# Side-chain replacements in a minibinder for an RGS domain-containing protein

The target was an RGS domain-containing protein from Ditrysia, possibly a single domain of it: MEKCFVACGCDDQEGVTKGDLDRFTDKIENVLNDEKGRRLFRNFMFTTKMKDGRRTLDFLEHIERLLGYSEDAESTSYRNYLRDFDRLIDEAERIEELDFATMERLAIARDSENKDEMEAALKLLKVEAIKALRREYSAFRRHFIPNN

The starting minibinder was: NKEEELEKEAEKLKKAFEKILEKEIKKADEEDQAFLERERKLVKDVYKGSIPAYIDFLNVIVAYDPDEEAKKLLEKFKKLLEKKRKVEEEENQ

The predicted pose of the binder on its target:
Amino acid sequence: MEKCFVACGCDDQEGVTKGDLDRFTDKIENVLNDEKGRRLFRNFMFTTKMKDGRRTLDFLEHIERLLGYSEDAESTSYRNYLRDFDRLIDEAERIEELDFATMERLAIARDSENKDEMEAALKLLKVEAIKALRREYSAFRRHFIPNN
Amino acid sequence: NKEEELEKEAEKLKKAFEKILEKEIKKADEEDQAFLERERKLVKDVYKGSIPAYIDFLNVIVAYDPDEEAKKLLEKFKKLLEKKRKVEEEENQ
């Protein structure tokens, strides 16, 4: 039995397979769209003490929660959505990779209180958050690609 | 019987793990505490306290904060898993 890398499941039902690792090291989207991939990536960033990357991944997950609110699946009021959006803006200020233009767009969308404009800003912000993980993902790839 | 003995050993090792985890949580900052609590919940709720899940979590702890007590416990979990698989293999023959 092949030993699993740090912070991955090792059994057939709970673990990360060799095929999974091939997918996860191919592109970051394969990691972020898979629960096992996200866990492995977050655990890798923990063991290598990449707090900035963990903060960015948490920020990305916050964006995803707000994007999910726009559907009837959310039970919170629109006032709670706006309040949570404001918390996201505060979190964004701690993400060094986000430039002034991105922050300005987010602020303008928030001030509009227009749901479509806010969702459009969140979708663009999601793209920027993923880009902000590029260095951590590069390290992740180097660690999990065998024979390097 | 052997299965009952292995389950008793598993509970002993899980108890020792909780002591190590509490030490790590106590000295961790707020962000690291949140991570450790998240992993504890995953092992319990998603992975149902399986031995491989404990091994994975303990590997993370050892990699983050190498400690001889944690390393020894990791080896004990690995030996327990091997024993359980050997007993299971013998029952299928």
């Amino acid at each position: 039995m092949e030993k699993c890398f740090v912070a991955c499941g090792c059994d057939d039902q709970e673990g990360v397979t060799k095929g999974d690792l091939d997918r996860f090291t191919d592109k970051i989207e394969n990691v972020l769209n898979d629960e096992k991939g996200r866990r492995l990536f977050r655990n890798f960033m923990f063991t290598t003490k990449m707090k900035d990357g963990r903060r960015t991944l948490d920020f990305l997950e916050h964006i995803e929660r707000l994007l999910g609110y726009s559907e009837d699946a959310e039970s919170t009021s629109y006032r709670n959505y706006l309040r949570d959006f404001d918390r996201l803006i505060d979190e964004a200020e701690r993400i060094e990779e986000l430039d002034f233009a991105t922050m300005e767009r987010l602020a303008i969308a928030r001030d509009s209180e227009n749901k479509d404009e806010m969702e459009a800003a969140l979708k663009l912000l999601k793209v920027e958050a993923i880009k902000a993980l590029r260095r951590e993902y590069s390290a992740f790839r180097r660690h999990f690609i065998p024979n390097n | 019987n052997k299965e009952e003995e292995l389950e008793k050993e598993a509970e002993k090792l899980k108890k020792a793990f909780e002591k190590i985890l509490e030490k790590e949580i106590k000295k961790a900052d707020e962000e690291d505490q949140a991570f450790l609590e998240r992993e504890r919940k995953l092992v319990k709720d998603v992975y149902k306290g399986s031995i491989p899940a404990y091994i994975d979590f303990l590997n993370v702890i050892v990699a983050y904060d190498p400690d001889e007590e944690a390393k020894k416990l990791l080896e004990k979990f690995k030996k327990l898993l091997e024993k359980k698989r050997k007993v299971e293999e013998e029952e299928n023959q």

All structures and binding effects described here were predicted by computer, and none was measured.

1. The binder replacements F35L and N59I were together predicted to destabilize the complex severely. F35, in the binder's second helix, had rested against the target's R42, N43 and F46, while N59 in the third helix only grazed target V6. The variant could not be placed reliably. Losing the flat ring at 35 seems the likelier cause, although the pairing left that unproven.

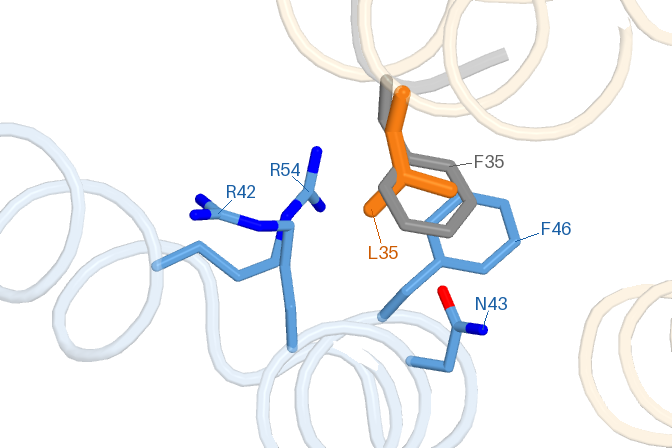
F35L beside target R42, N43, F46 and R54, with the old side chain in gray, the new one in orange and target residues in blue. Throughout, dashed lines are the polar contacts of just the one model drawn; the text counts only contacts that most of the models share.

2. F35D, made on the starting design, was predicted to impair binding greatly. No dependable binding arrangement emerged. Aspartate is short and charged, and it probably could not cover target F46 as the ring had, even with the positive target R42 nearby.

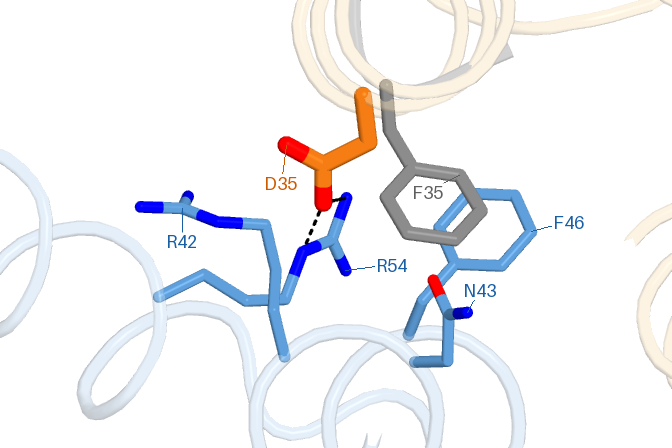
F35D with target R42, N43, F46 and R54.

3. With R38M and E39V, the binder was predicted to bind far more weakly. Both residues, in the second helix, had formed salt bridges: binder R38 with target E61, and binder E39 with target R39. E39 had also hydrogen-bonded to target N43. Nonpolar side chains can make none of these bonds, which may explain why the variant had no convincing fit.

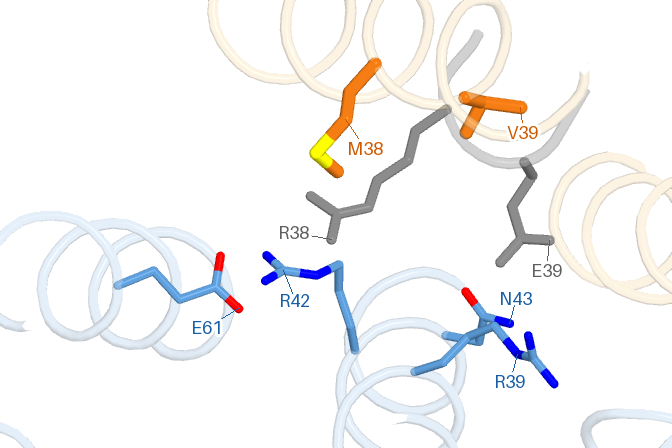
R38M and E39V among target R39, R42, N43 and E61.

4. D32E with Y47M was far inferior to the starting design by the score. Binder D32 had lain against target F46 and formed a salt bridge with target R54, while Y47, further along the second helix, touched target R39. Glutamate keeps the charge but reaches further, possibly upsetting a close fit. With two replacements and no trustworthy model, the blame could not be assigned.

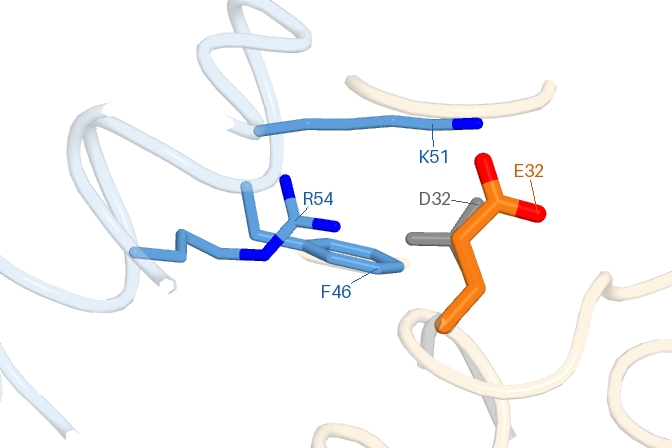
D32E near target F46, K51 and R54.

5. R38W was predicted to be strongly deleterious. The binder's arginine had lain against target R42, despite their shared charge, while reaching target E61. Tryptophan removed the repulsion, but it is bulky, rigid and unable to form the salt bridge. Those costs presumably dominated, and the binder's placement became uncertain.

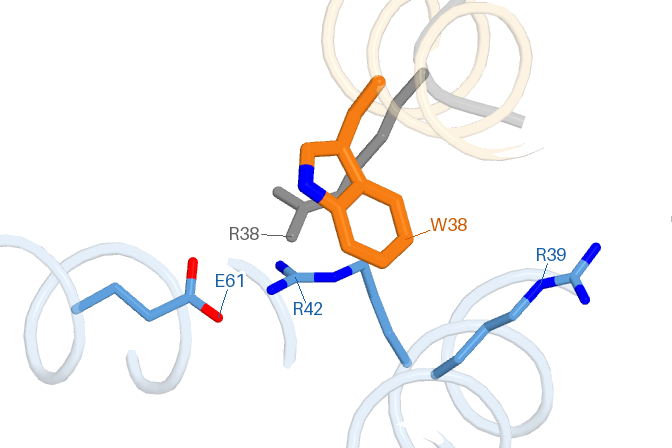
R38W with target R39, R42 and E61.

6. The pair R38D and S50H was predicted to impair binding. An acid might seem a good partner for target R42, yet binder D38 made no lasting contact, and the bridge to target E61 disappeared. H50, in a binder loop, only brushed target E14, and binder V60 picked up target F5. Aspartate was perhaps too short to replace what arginine had supplied.

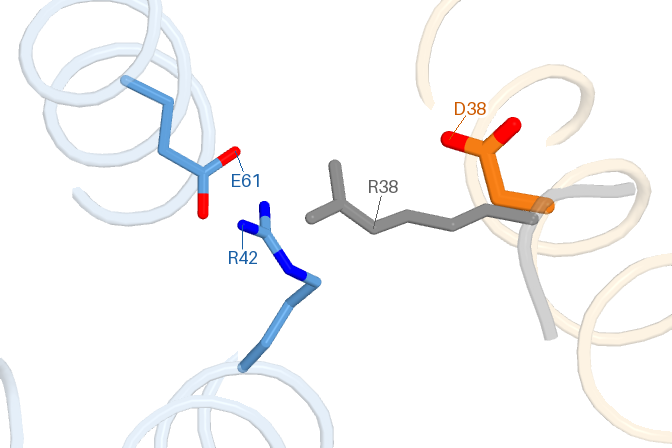
R38D alongside target R42 and E61.

7. E31G and D32A were together predicted to destabilize the complex greatly. Binder E31 had formed a salt bridge with target R55 and a backbone hydrogen bond with target R54, which was also the partner of binder D32. No reliable complex was found. Both charges were gone, and glycine may also have loosened the second helix.

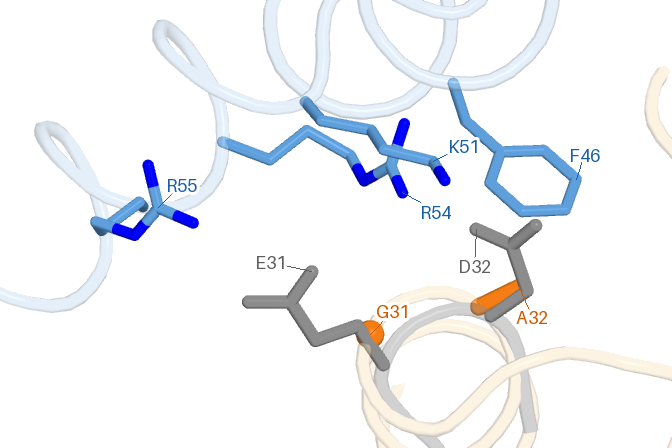
E31G and D32A with target F46, K51, R54 and R55.

8. D32Q alone gave a binder predicted to bind much more weakly, with no well-defined place on the target. Glutamine can form hydrogen bonds, but it is longer than aspartate and has no charge to pair with target R54. Taken with the glutamate variant, this suggested that both length and charge mattered here.

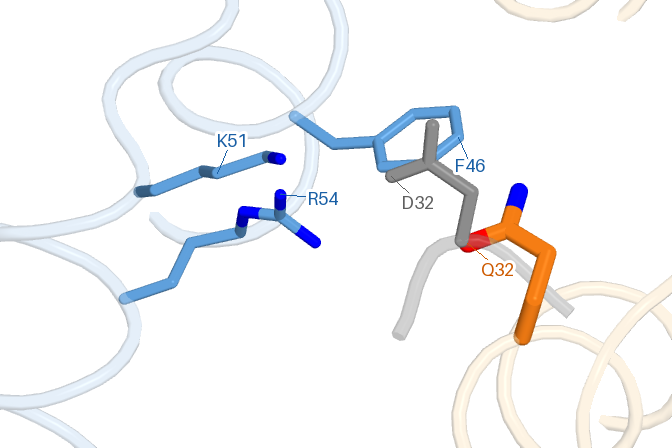
D32Q beside target F46, K51 and R54.

9. V60T with R85M was predicted to be roughly neutral, so the starting design remained the best design so far. Binder V60, in the third helix, had touched target A7, N43, F46 and T47, and the similarly shaped threonine kept all but A7. In the fourth helix, R85M lost only a glancing contact with target D11. Position 60 appeared to tolerate a hydroxyl on a compact side chain.

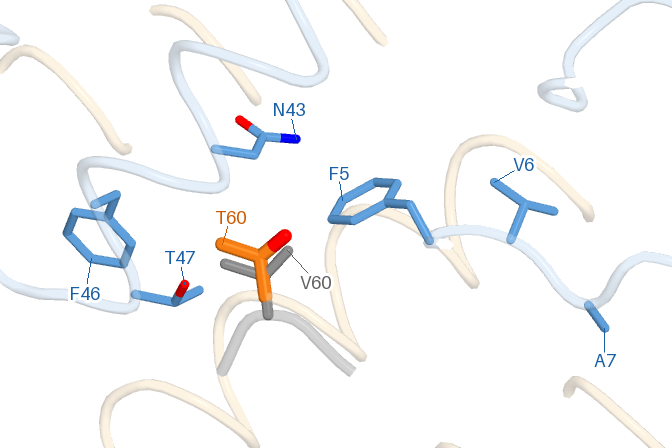
V60T among target F5, V6, A7, N43, F46 and T47.

10. Y64F was predicted to improve binding and was carried forward. The tyrosine, in the binder's third helix, had sat against target F46, T47 and K49, and phenylalanine kept F46 and K49. Dropping the hydroxyl may have let the ring settle more comfortably, but no new contact accounted for the gain.

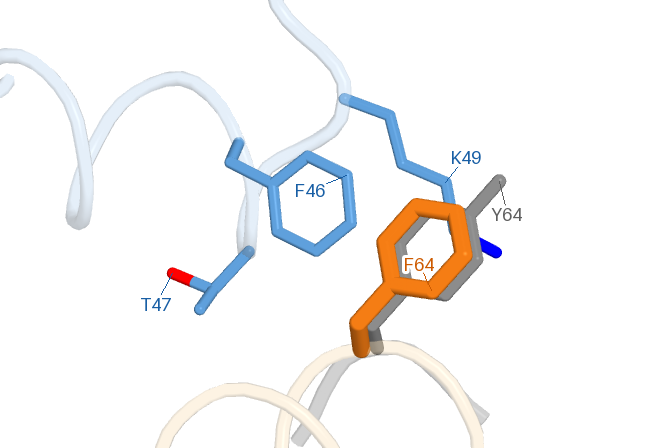
Y64F with target F46, T47 and K49.

11. Added to the Y64F design, D32F was predicted to be highly deleterious. In that design, binder D32 bridged to both K51 and R54 of the target. A ring might in principle pair with target F46, but the variant yielded no credible complex. Hydrophobic bulk seemed a poor substitute for a short acid beside these positive residues.

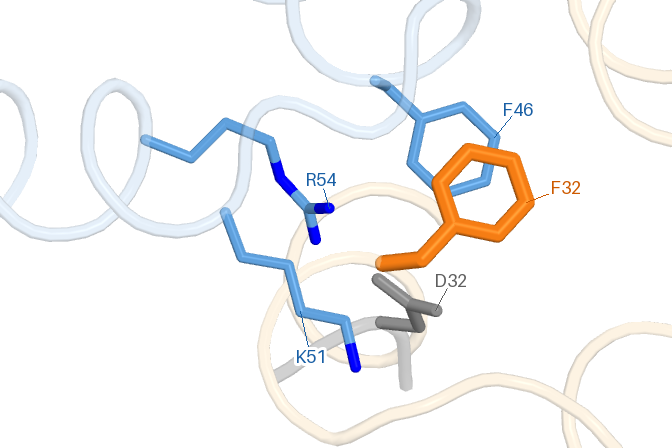
D32F laid onto the earlier design's pose, with target F46, K51 and R54.

12. L42I and D56Y were together predicted to stabilize the complex, and both were kept. Binder L42 had by now only skimmed target R39, whereas isoleucine rested against it. In the third helix, binder D56 had formed a salt bridge with that same arginine; tyrosine instead lay against target R39 and N43 and hydrogen-bonded to N43. Broader packing may have outweighed the lost bridge, but the binder also shifted on the target, and neither replacement was tested alone.

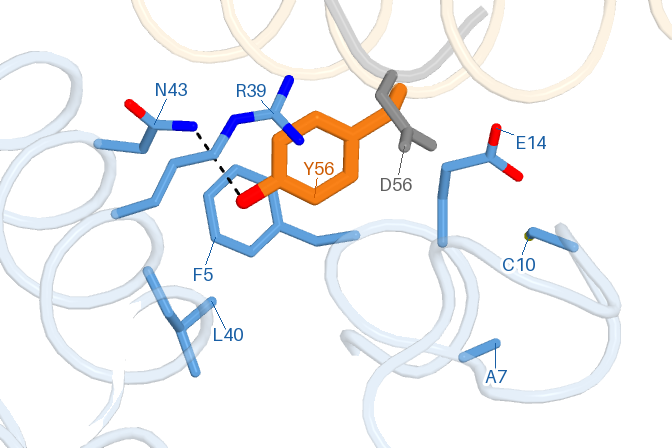
D56Y amid target residues including F5, R39, L40 and N43.

13. F35H was superior by the score and joined the best design so far. Histidine preserved the contacts with target R42, N43 and F46 and added a hydrogen bond to N43. Binder E39 also gained packing against target R39 and N43 and a hydrogen bond to the latter, though binder D32 lost its bridge to target K51. Unlike leucine or aspartate, histidine offers a flat ring, and its nitrogens probably suited this partly polar patch.

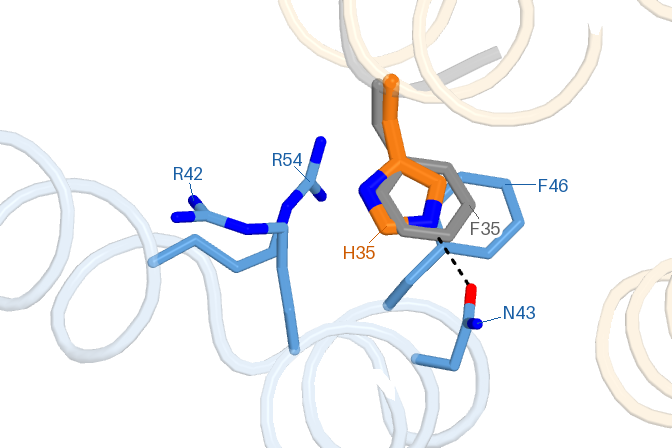
F35H near target R42, N43, F46 and R54.

14. The combination of E31Y and F64I was predicted to leave binding about unchanged and was not adopted. At binder position 31, salt bridges to target K51 and R55 gave way to packing on K51, R54 and R55, with hydrogen bonds to target D58 and the backbone of R54 and R55. Binder I64 kept target F46 and T47 but lost K49, and binder N59 and V60 parted from target F5. Gains and losses may have cancelled.

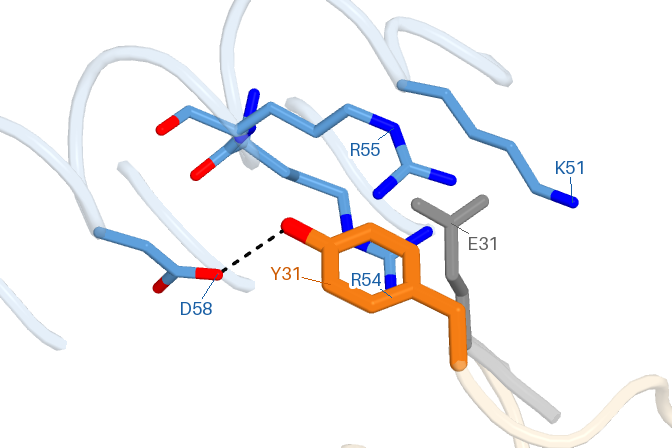
E31Y with target K51, R54, R55 and D58.

15. V60M was predicted to destabilize the complex relative to the best design so far. Methionine kept target N43 and F46 and exchanged F5 for T47. Elsewhere, binder R38 lost its bridge to target E61, and binder E39 its packing on target R39 and N43. Binder D32 regained target K51 and binder Y56 touched target C8 and N43, apparently without making up the difference. The longer side chain may have nudged the second helix out of position.

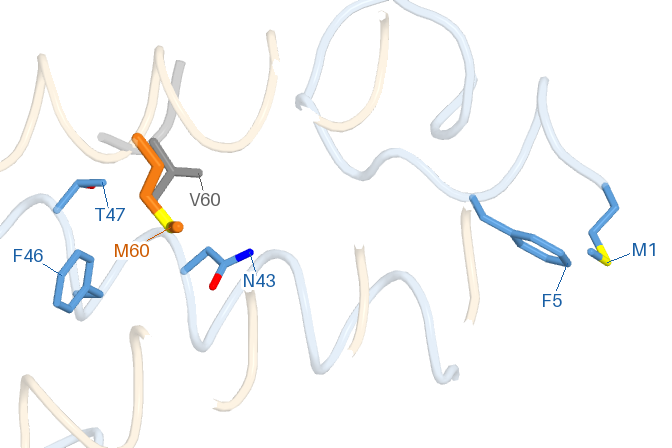
V60M among target M1, F5, N43, F46 and T47.

16. F64H was predicted to be neutral, and phenylalanine stayed. Histidine held on to target F46 and K49 but not T47. Binder D32 gained a bridge to target K51, and binder Y56 reached target Q13 and N43, while binder R38 lost target E61 and binder N59 and V60 lost target F5. Since a polar ring was tolerated, tyrosine's earlier disadvantage may have owed more to size than to polarity.

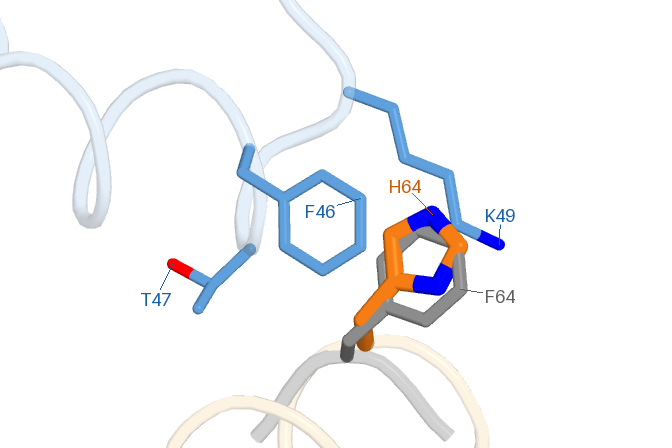
F64H beside target F46, T47 and K49.

17. Y47N was about level with the best design so far by the score and was not retained. Like the binder's tyrosine, asparagine touched target E14, and it added a hydrogen bond to target R39. A large ring seemed unnecessary here, and the extra bond brought no clear predicted benefit.

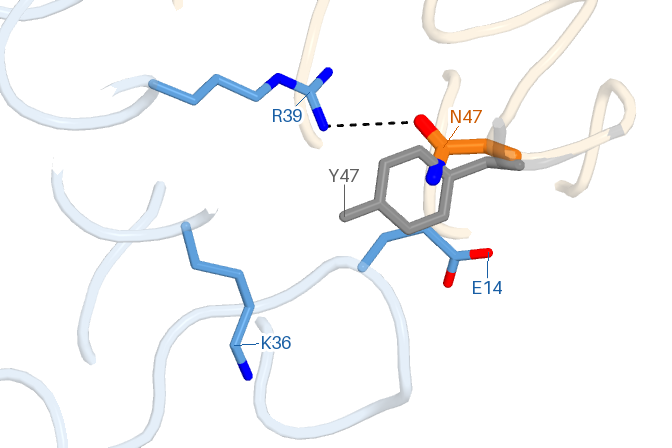
Y47N with target E14, K36 and R39.

The best design overall came from trial 13 and carried F35H, L42I, D56Y and Y64F. It was predicted to bind far more tightly than the start, with a confidently modelled interface.

Its sequence was: NKEEELEKEAEKLKKAFEKILEKEIKKADEEDQAHLERERKIVKDVYKGSIPAYIYFLNVIVAFDPDEEAKKLLEKFKKLLEKKRKVEEEENQ

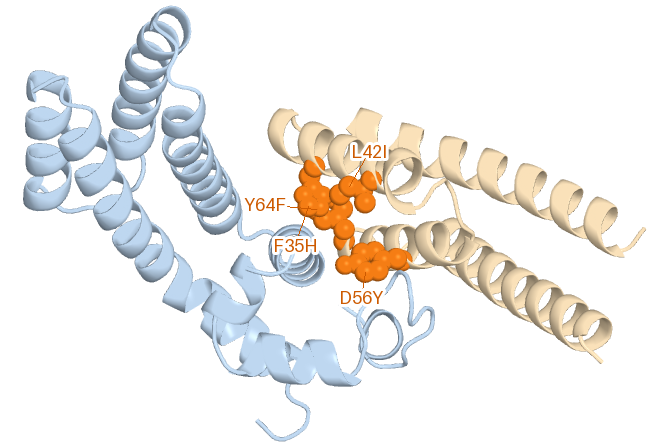
The whole final complex, with the target in pale blue, the binder in pale orange and the side chains that differ from the start as orange spheres.

For this target, the predictions favored a binder that covered the patch around target N43 and F46 and paired with the charges beside it. In the binder's second helix, that meant aspartate at 32, facing target R54, and a flat ring at 35, preferably histidine with its hydrogen bond to target N43. Arginine at 38, reaching target E61, outdid every variant tried there. Binder E31 and E39 supplied further salt bridges, though neither was changed alone.

In the third helix, the predictions favored a compact valine or threonine at 60, and phenylalanine over tyrosine at 64, where histidine was also tolerated. Tyrosine at 56 and isoleucine at 42 were favored as a pair around target R39, while binder position 47 accepted a smaller polar residue. The changes to avoid, by these predictions, were lengthening or neutralizing the acid at 32, removing the ring at 35, replacing the arginine at 38 and putting a long side chain at 60.